The target is a methyltransferase FkbM domain-containing protein from an unclassified Brevundimonas.

Target sequence: MVKEFIDSDEYRVASEKRLMWGYTQFGELGMLLNRMCLRASPNPVVVDVGARGRERSNSFDLMRRFSWRGVLIEANPSLIPEIRRDFEGLDITLVEGAVSDYEGEADFHIGINDDVSSLNFENAHAWGDTTATIRVVVRRLASILEENNVPSDFGLLSIDLEGEDVRVLNDMIRNSEFRPRWIVIEASNNFLTRSLHQIGVDPLVAAQYEIVGQTVANLILERRA

Starting minibinder sequence: MTRLERYRAMSPDEAMQALASDIIANSDLPDDEPADDGMTLDEKFALFKEFHEQLNAEQEAAR

Folding the sequences together gives this model.
């Protein structure tokens, strides 16, 4: 089971060394390399929603090794200096704010472990005490992408939000022309996900994307030809 | 023949497939530590990128 491995001493030691498959969480880069062999290069832009520092980043190696541009979006202001330090010298646009299916402001609940997490109070309290609640700007993903001149056919969208992942994906696909070549999205509640309908995505997502890989924590989706 | 020479003797798409397989197989090594074939992960990624750029240029020219 993924949980038993994550709790093991073996996982802890590997995670502390940060040598488990570059900087991605569970080998997402390797699956992307295999897909890159089969396709002409996409527009070399990665969008990382819920970005953190380089540890467990799905975007860092694309920028570092392949010179992609990164648009990194993070709501927790305490993580911003770490992101700037970790990605120093790389081509990034850093956007501070929360992402959802609406524009506005909201309370953002920060848990005791400083994991960004959630516009949802219940998700932020999953690990006990909340250390802070702050007001944040909330933006739709497509608005951020348009303002930052992201091409509609950009290379990779990585979403790592606590509970908002599918909502954000659905909103972008329904309400914009943005269609990245690949999407990495969390789906760790299943051993094997065979259909996009199992994770609650909009039918337009399932019509335009197929599952081409799965790690212990993420699905890798590729836009249909 | 060195590993590098082998990669350069392949077509770009064949070299990329071999490099991806070799990178995955050696993913637990530090970036700058040579594998048994004498190449580091850093060198393999750089070469993968080189072949990918070549493949893209060839596809652009064919359009």
């Amino acid at each position: 089971m993924v949980k038993e491995f994550i709790d093991s001493d073996e996982y802890r030691v590997a995670s502390e060394k940060r040598l488990m498959w570059g900087y991605t969480q569970f080998g997402e880069l390797g699956m992307l390399l295999n897909r890159m062999c089969l396709r002409a290069s996409p527009n070399p832009v990665v969008v990382d929603v819920g970005a953190r520092g380089r540890e467990r980043s799905n975007s860092f190696d694309l920028m570092r090794r392949f010179s992609w541009r990164g648009v990194l979006i993070e709501a927790n202001p305490s993580l911003i200096p770490e992101i700037r330090r970790d990605f120093e010298g790389l081509d990034i646009t850093l956007v501070e704010g929360a992402v959802s299916d609406y524009e506005g402001e909201a309370d953002f609940h920060i848990g005791i472990n400083d994991d960004v997490s959630s516009l949802n109070f219940e998700n932020a309290h999953a690990w006990g005490d909340t250390t802070a609640t702050i007001r944040v700007v909330v933006r739709r993903l497509a608005s951020i992408l348009e303002e930052n001149n992201v091409p509609s056919d950009f290379g990779l969208l990585s979403i790592d939000l606590e509970g908002e992942d599918v909502r954000v994906l659905n909103d972008m696909i329904r309400n914009s022309e943005f269609r990245p070549r690949w999407i990495v999205i969390e789906a760790s509640n299943n051993f094997l996900t065979r259909s996009l309908h199992q994770i609650g995505v909009d039918p337009l997502v399932a019509a335009q994307y197929e599952i081409v890989g799965q790690t212990v924590a993420n699905l890798i989706l590729e836009r249909r030809a | 023949m060195t590993r590098l020479e082998r990669y350069r003797a392949m077509s770009p798409d064949e070299a990329m497939q071999a490099l991806a397989s070799d990178i995955i197989a050696n993913s637990d090594l530090p970036d700058d530590e040579p594998a048994d074939d004498g190449m580091t992960l850093d060198e393999k990624f750089a070469l993968f990128k080189e072949f990918h750029e070549q493949l893209n240029a060839e596809q652009e020219a064919a359009r």

All structures and changes in binding described here were predicted by computation, not observed in experiments.

The first step made Ser27Leu and Phe45Glu in the binder, and the result was a far poorer predicted binder. Ser27 had rested against the target's Trp21, while Phe45, on the binder's third helix, had packed against the target's Leu29, Leu33, Arg65 and Phe66. The variant could not be placed reliably on the target. A charged carboxylate probably suited that largely greasy patch badly, although the two replacements were not separated.

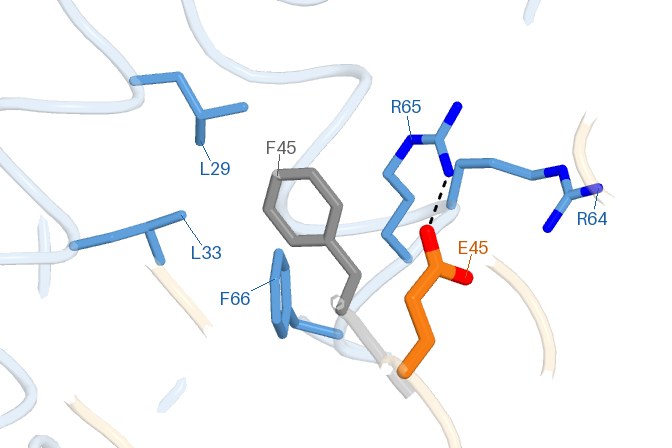
Phe45Glu near the target's Leu29, Leu33, Arg65 and Phe66, with the old side chain in gray, the new one in orange and target residues in blue. The close-ups each come from a single predicted structure, whose polar contacts are dashed; some don't hold up in repeat predictions, and the text doesn't count them.

Met16Ile with Ser27Tyr was predicted to bind far worse than the parent sequence, still the starting design. Met16, on the second helix, had lain against the target's Cys37. A branched side chain there, or a large ring in place of the small loop serine, may have fitted poorly, but no dependable pose emerged to show which.

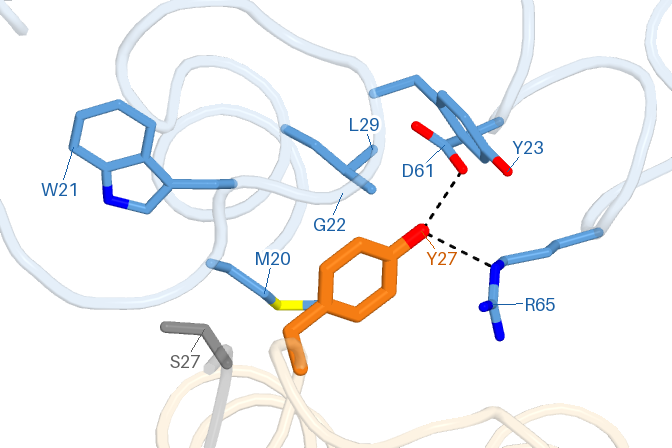
Ser27Tyr near the target's Met20, Trp21, Gly22 and Tyr23.

Phe45His, made alone, was predicted to be severely damaging. The model again found no convincing bound arrangement. Histidine kept a flat ring but was smaller and more polar, suggesting that the patch around the target's Leu29, Leu33 and Phe66 needed a substantial hydrophobic surface.

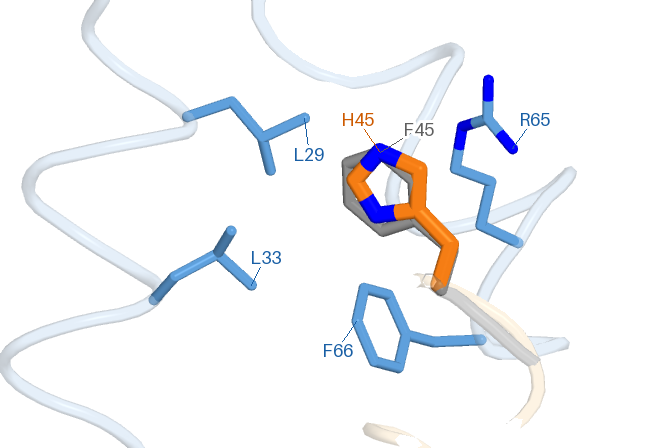
Phe45His, laid onto the earlier design's pose, with the target's Leu29, Leu33, Arg65 and Phe66.

Lys49Leu with His52Leu was far inferior by the score. On the third helix, Lys49 had packed on the target's Phe66 and hydrogen-bonded to Ser67, while His52 had touched the target's Met36 and hydrogen-bonded to Ser41. Leucine side chains could make neither bond, which may explain why the variant's placement was uncertain.

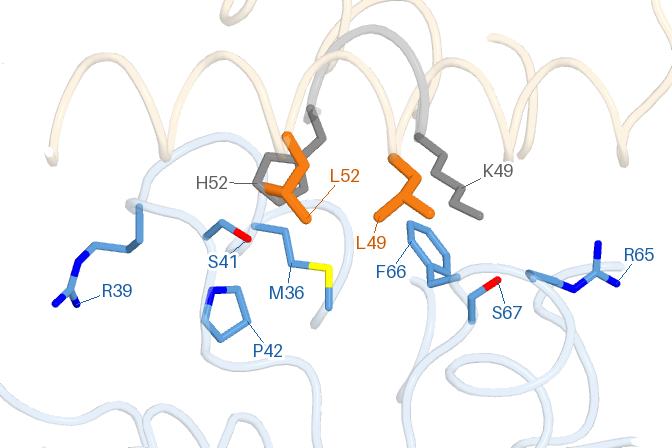
His52Leu and Lys49Leu beside the target's Met36, Ser41, Phe66 and Ser67.

Phe45Leu with His52Arg was predicted to bind worse. Leu45 only grazed the target's Arg65, while Arg52 exchanged the histidine's contacts for hydrogen bonds to the target backbone at Met36 and Arg39. The binder shifted, rearranging the packing of its Ile23 and Ile24 and breaking the salt bridge from its Asp42 to the target's Arg65. Lost packing at position 45 was a plausible cause, though not an isolated one.

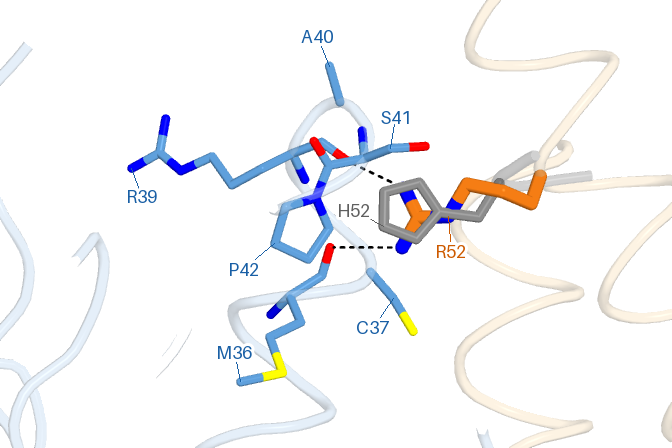
His52Arg beside the target's Met36, Arg39 and Ser41.

Asp13Gln with Asp31Glu gave a better predicted binder, which became the parent sequence. Asp13, on the second helix, had made no lasting contact, whereas Gln13 hydrogen-bonded to the backbone of the target's Cys37. In the loop, Glu31 kept the salt bridges to the target's Arg64 and Arg65 and added one to Arg54. Both side chains were longer, and either could have benefited from the extra reach.

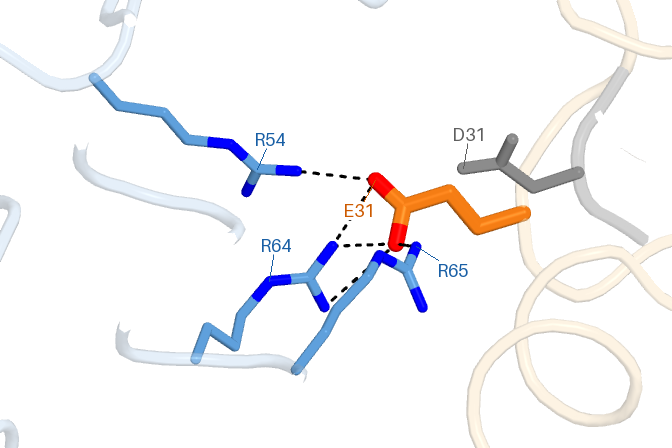
Asp31Glu with the target's Arg54, Arg64 and Arg65.

The next step combined Asp28Asn, Glu31Gln, Asp42Glu and Phe48Gln, and was predicted to be highly damaging. No trustworthy pose remained. Asp28 had lacked a stable partner and position 42 stayed acidic, but Gln31 removed a charge facing the target's arginines. Gln48 also put a polar amide where a ring had packed against the target's Leu33, Met36, Cys37 and Phe66. These two seemed the likeliest causes.

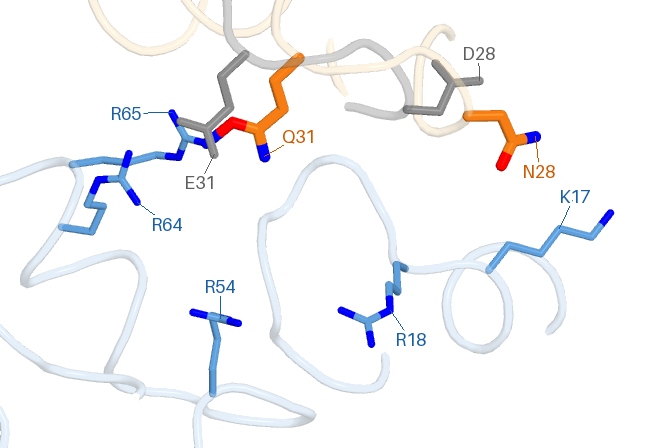
Glu31Gln and Asp28Asn near the target's Lys17, Arg54, Arg64 and Arg65.

Ala20Thr with Phe48Trp made a much poorer predicted binder. Thr20 still touched the target's Leu33, and Trp48 kept the phenylalanine's partners. However, the binder moved: its Ile23 and Phe45 lost the target's Leu33, and its His52 lost Met36. Enlarging two residues that met the same leucine may have pushed their neighbors away.

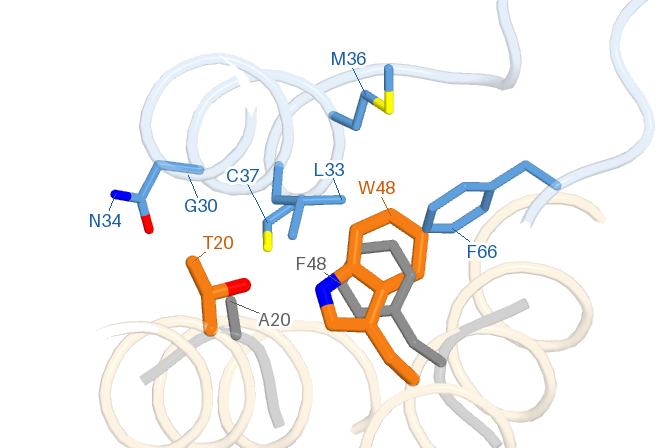
Phe48Trp and Ala20Thr against the target's Leu33, Met36, Cys37 and Phe66.

His52Tyr on its own was predicted to be advantageous and was carried forward. Tyrosine preserved the packing on the target's Met36 and Ser41 and the hydrogen bond to the Ser41 backbone, and it also reached Ala40. The larger ring apparently covered more of the place where the target's helix ran into a loop.

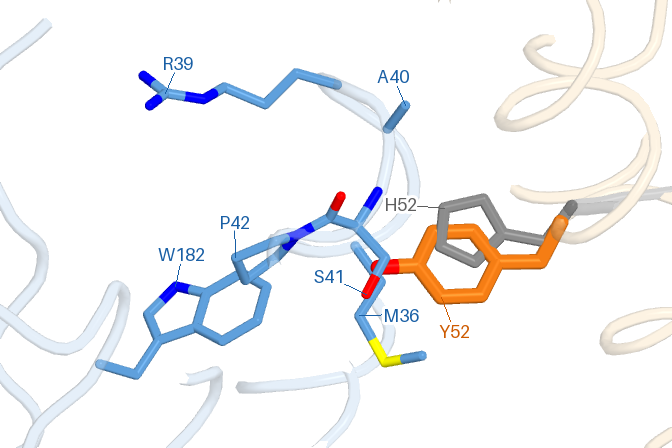
His52Tyr beside the target's Met36, Ala40 and Ser41.

Glu31Asp with Tyr52Arg was superior by the score and became the new parent sequence. Arg52 gave up the ring's packing for hydrogen bonds to the target backbone at Met36, Cys37 and Arg39, a good use of arginine's several donor groups. Asp31 bridged the target's Arg64, Arg65 and Arg54, the last of which Glu31 had no longer reached in the preceding model. As the binder shifted, its Asp42 gained the target's Arg64 and its Asn56 traded packing for another hydrogen bond to Ser41. Arginine at 52 was therefore workable with Phe45 present, which cast more suspicion on Leu45 in the earlier pairing.

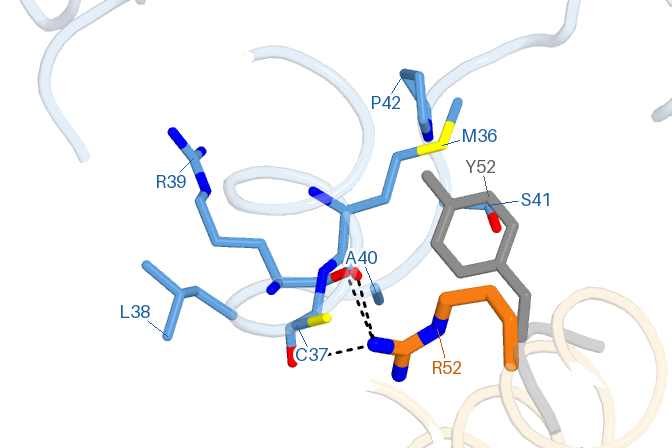
Tyr52Arg along the target's Met36, Cys37 and Arg39.

Ser21Ala with Leu55Phe was predicted to bind worse. Neither residue at position 21 held a contact with the target. Phe55, on the third helix, newly packed on the target's Arg39, and the binder's Arg52 gained contacts with Met36 and Ser41. These additions did not explain the decline.

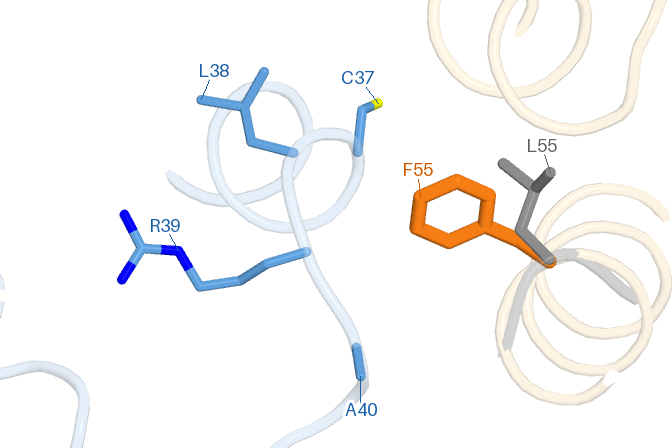
Leu55Phe near the target's Cys37, Leu38 and Arg39.

Asp31Ser alone was far inferior by the score. The salt bridges to the target's Arg54, Arg64 and Arg65 gave way to a backbone-to-backbone hydrogen bond with its Lys17, and the binder's Asp42 lost Arg64. Since both aspartate and glutamate had served here, negative charge appeared to matter more than exact length.

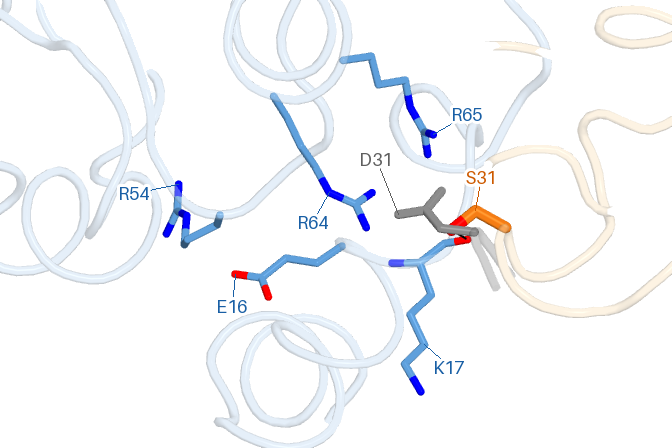
Asp31Ser with the target's Lys17, Arg54, Arg64 and Arg65.

Ser21Ala, Arg52Tyr, Leu55Phe and Asn56Thr together were predicted to bind better, and all were kept. Tyr52 replaced the arginine's backbone bonds with packing on the target's Met36, Ser41 and Phe66. Phe55 lay across the target's Cys37, Leu38 and Arg39, while Thr56 packed on Ala40 and Ser41 and retained a bond to the Ser41 backbone. Ala21 still had no partner. The binder's Met16 and Gln59 gained the target's Met36 and Ala40, respectively, although the salt bridges from Asp31 to Arg54 and from Asp42 to Arg64 were lost. Ser21Ala and Leu55Phe had been unfavorable as a pair, so Tyr52, Thr56 or both made the difference, perhaps by letting Phe55 settle more fully.

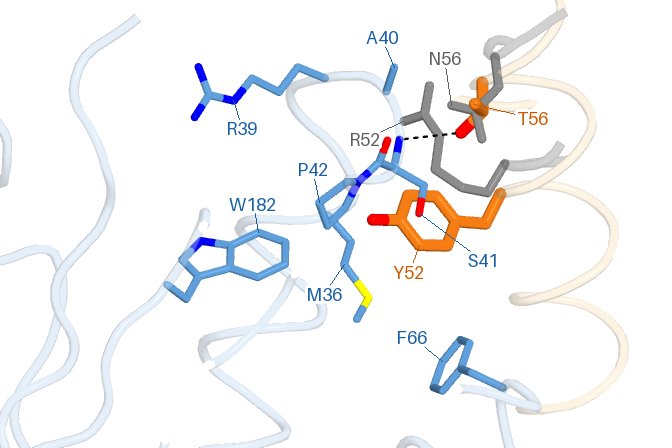
Arg52Tyr and Asn56Thr with the target's Met36, Ala40, Ser41 and Phe66.

Gln13Val with Tyr52Phe was predicted to be strongly damaging. Val13 lost the hydrogen bond to the target's Cys37 and only brushed that residue. Phe52 kept the target's Met36 and Ser41 but exchanged Phe66 for Ala40, and the binder's Asp42 regained Arg64. Losing either the glutamine amide or the tyrosine hydroxyl might have mattered, but the modest contact changes did not fully account for so large a drop.

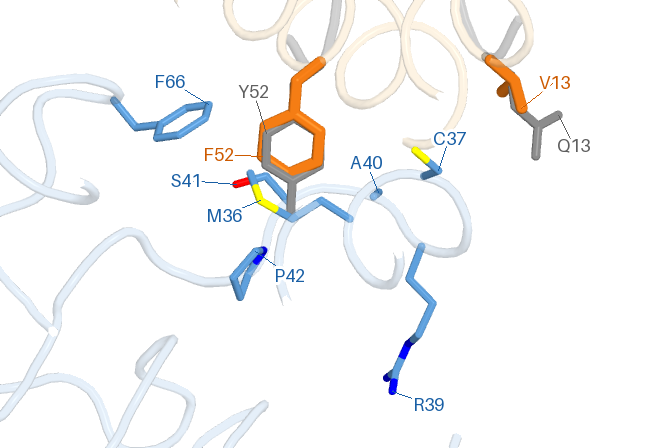
Tyr52Phe and Gln13Val near the target's Met36, Cys37, Ala40, Ser41 and Phe66.

Gln17Met with Phe45Leu produced a far poorer predicted binder. Met17 touched the target's Cys37 as glutamine had, but Leu45 kept only Leu29 and Arg65, losing Leu33 and Phe66. The binder's Met16, Ile23 and Ile24 also lost contacts. Leucine again seemed too small for this site, though Met17 may have contributed.

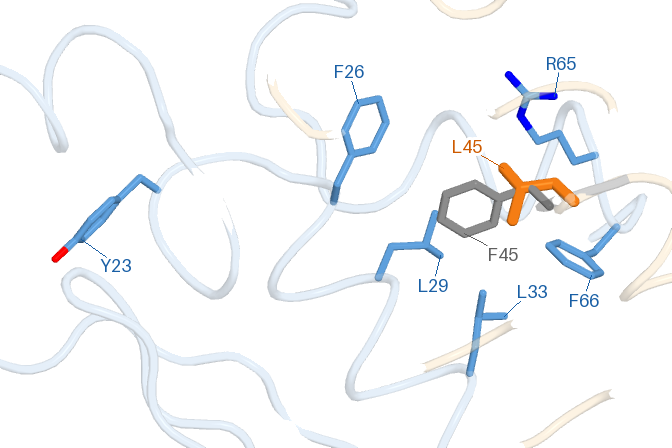
Phe45Leu among the target's Leu29, Leu33, Arg65 and Phe66.

Gln13Asp with Tyr52His, restoring two starting residues, was inferior by the score. Asp13 lost the bond to the target's Cys37. His52 kept its packing on the target's Met36 and Ser41 and hydrogen-bonded to the backbone at Met36 and Arg39, but no longer reached Phe66. The binder's Met16 and Phe55 also lost Met36 and Cys37, respectively. This agreed with the earlier preference for tyrosine over histidine.

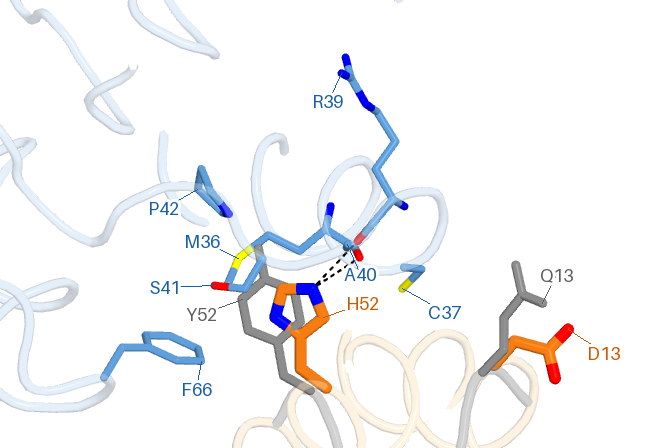
Tyr52His and Gln13Asp near the target's Met36, Cys37, Arg39 and Ser41.

The best design overall thus carried Asp13Gln, Ser21Ala, His52Tyr, Leu55Phe and Asn56Thr. It was predicted to bind far better than the starting design, with a confidently modelled interface.

Final sequence: MTRLERYRAMSPQEAMQALAADIIANSDLPDDEPADDGMTLDEKFALFKEFYEQFTAEQEAAR

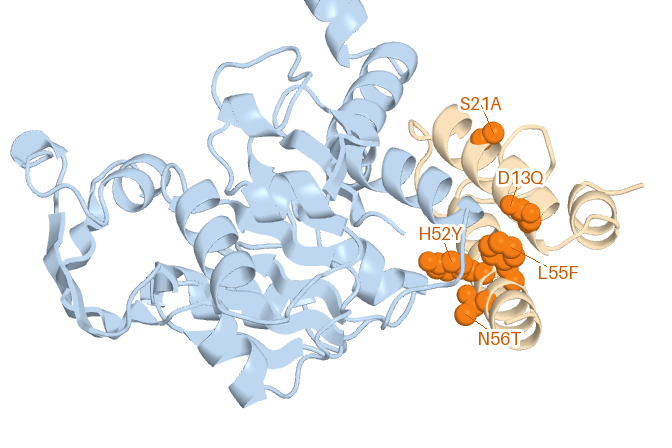
The whole final complex, with the target in pale blue, the binder in pale orange and the side chains that differ from the start as orange spheres.

The predictions favored a hydrophobic center, with the binder's Phe45 and Phe48 covering the target's Leu29, Leu33, Met36, Cys37 and Phe66, supported by Met16, Ala20 and Ile23. On one side, they favored acids at binder positions 31 and 42 facing the target's Arg64 and Arg65. Along the target's stretch from Met36 to Ser41, they favored packing combined with backbone hydrogen bonds, supplied by Gln13, Tyr52, Phe55 and Thr56. Arginine was also workable at 52, and the value of Phe55 appeared to depend on its neighbors.

The clearest things to avoid were histidine at binder position 45 and serine in place of the acid at 31, each predicted to be very damaging alone. Combined replacements also argued against leucine or glutamate at 45, added bulk at 20, 27 and 48, a polar residue at 48, and purely hydrophobic side chains at 13, 49 and 52.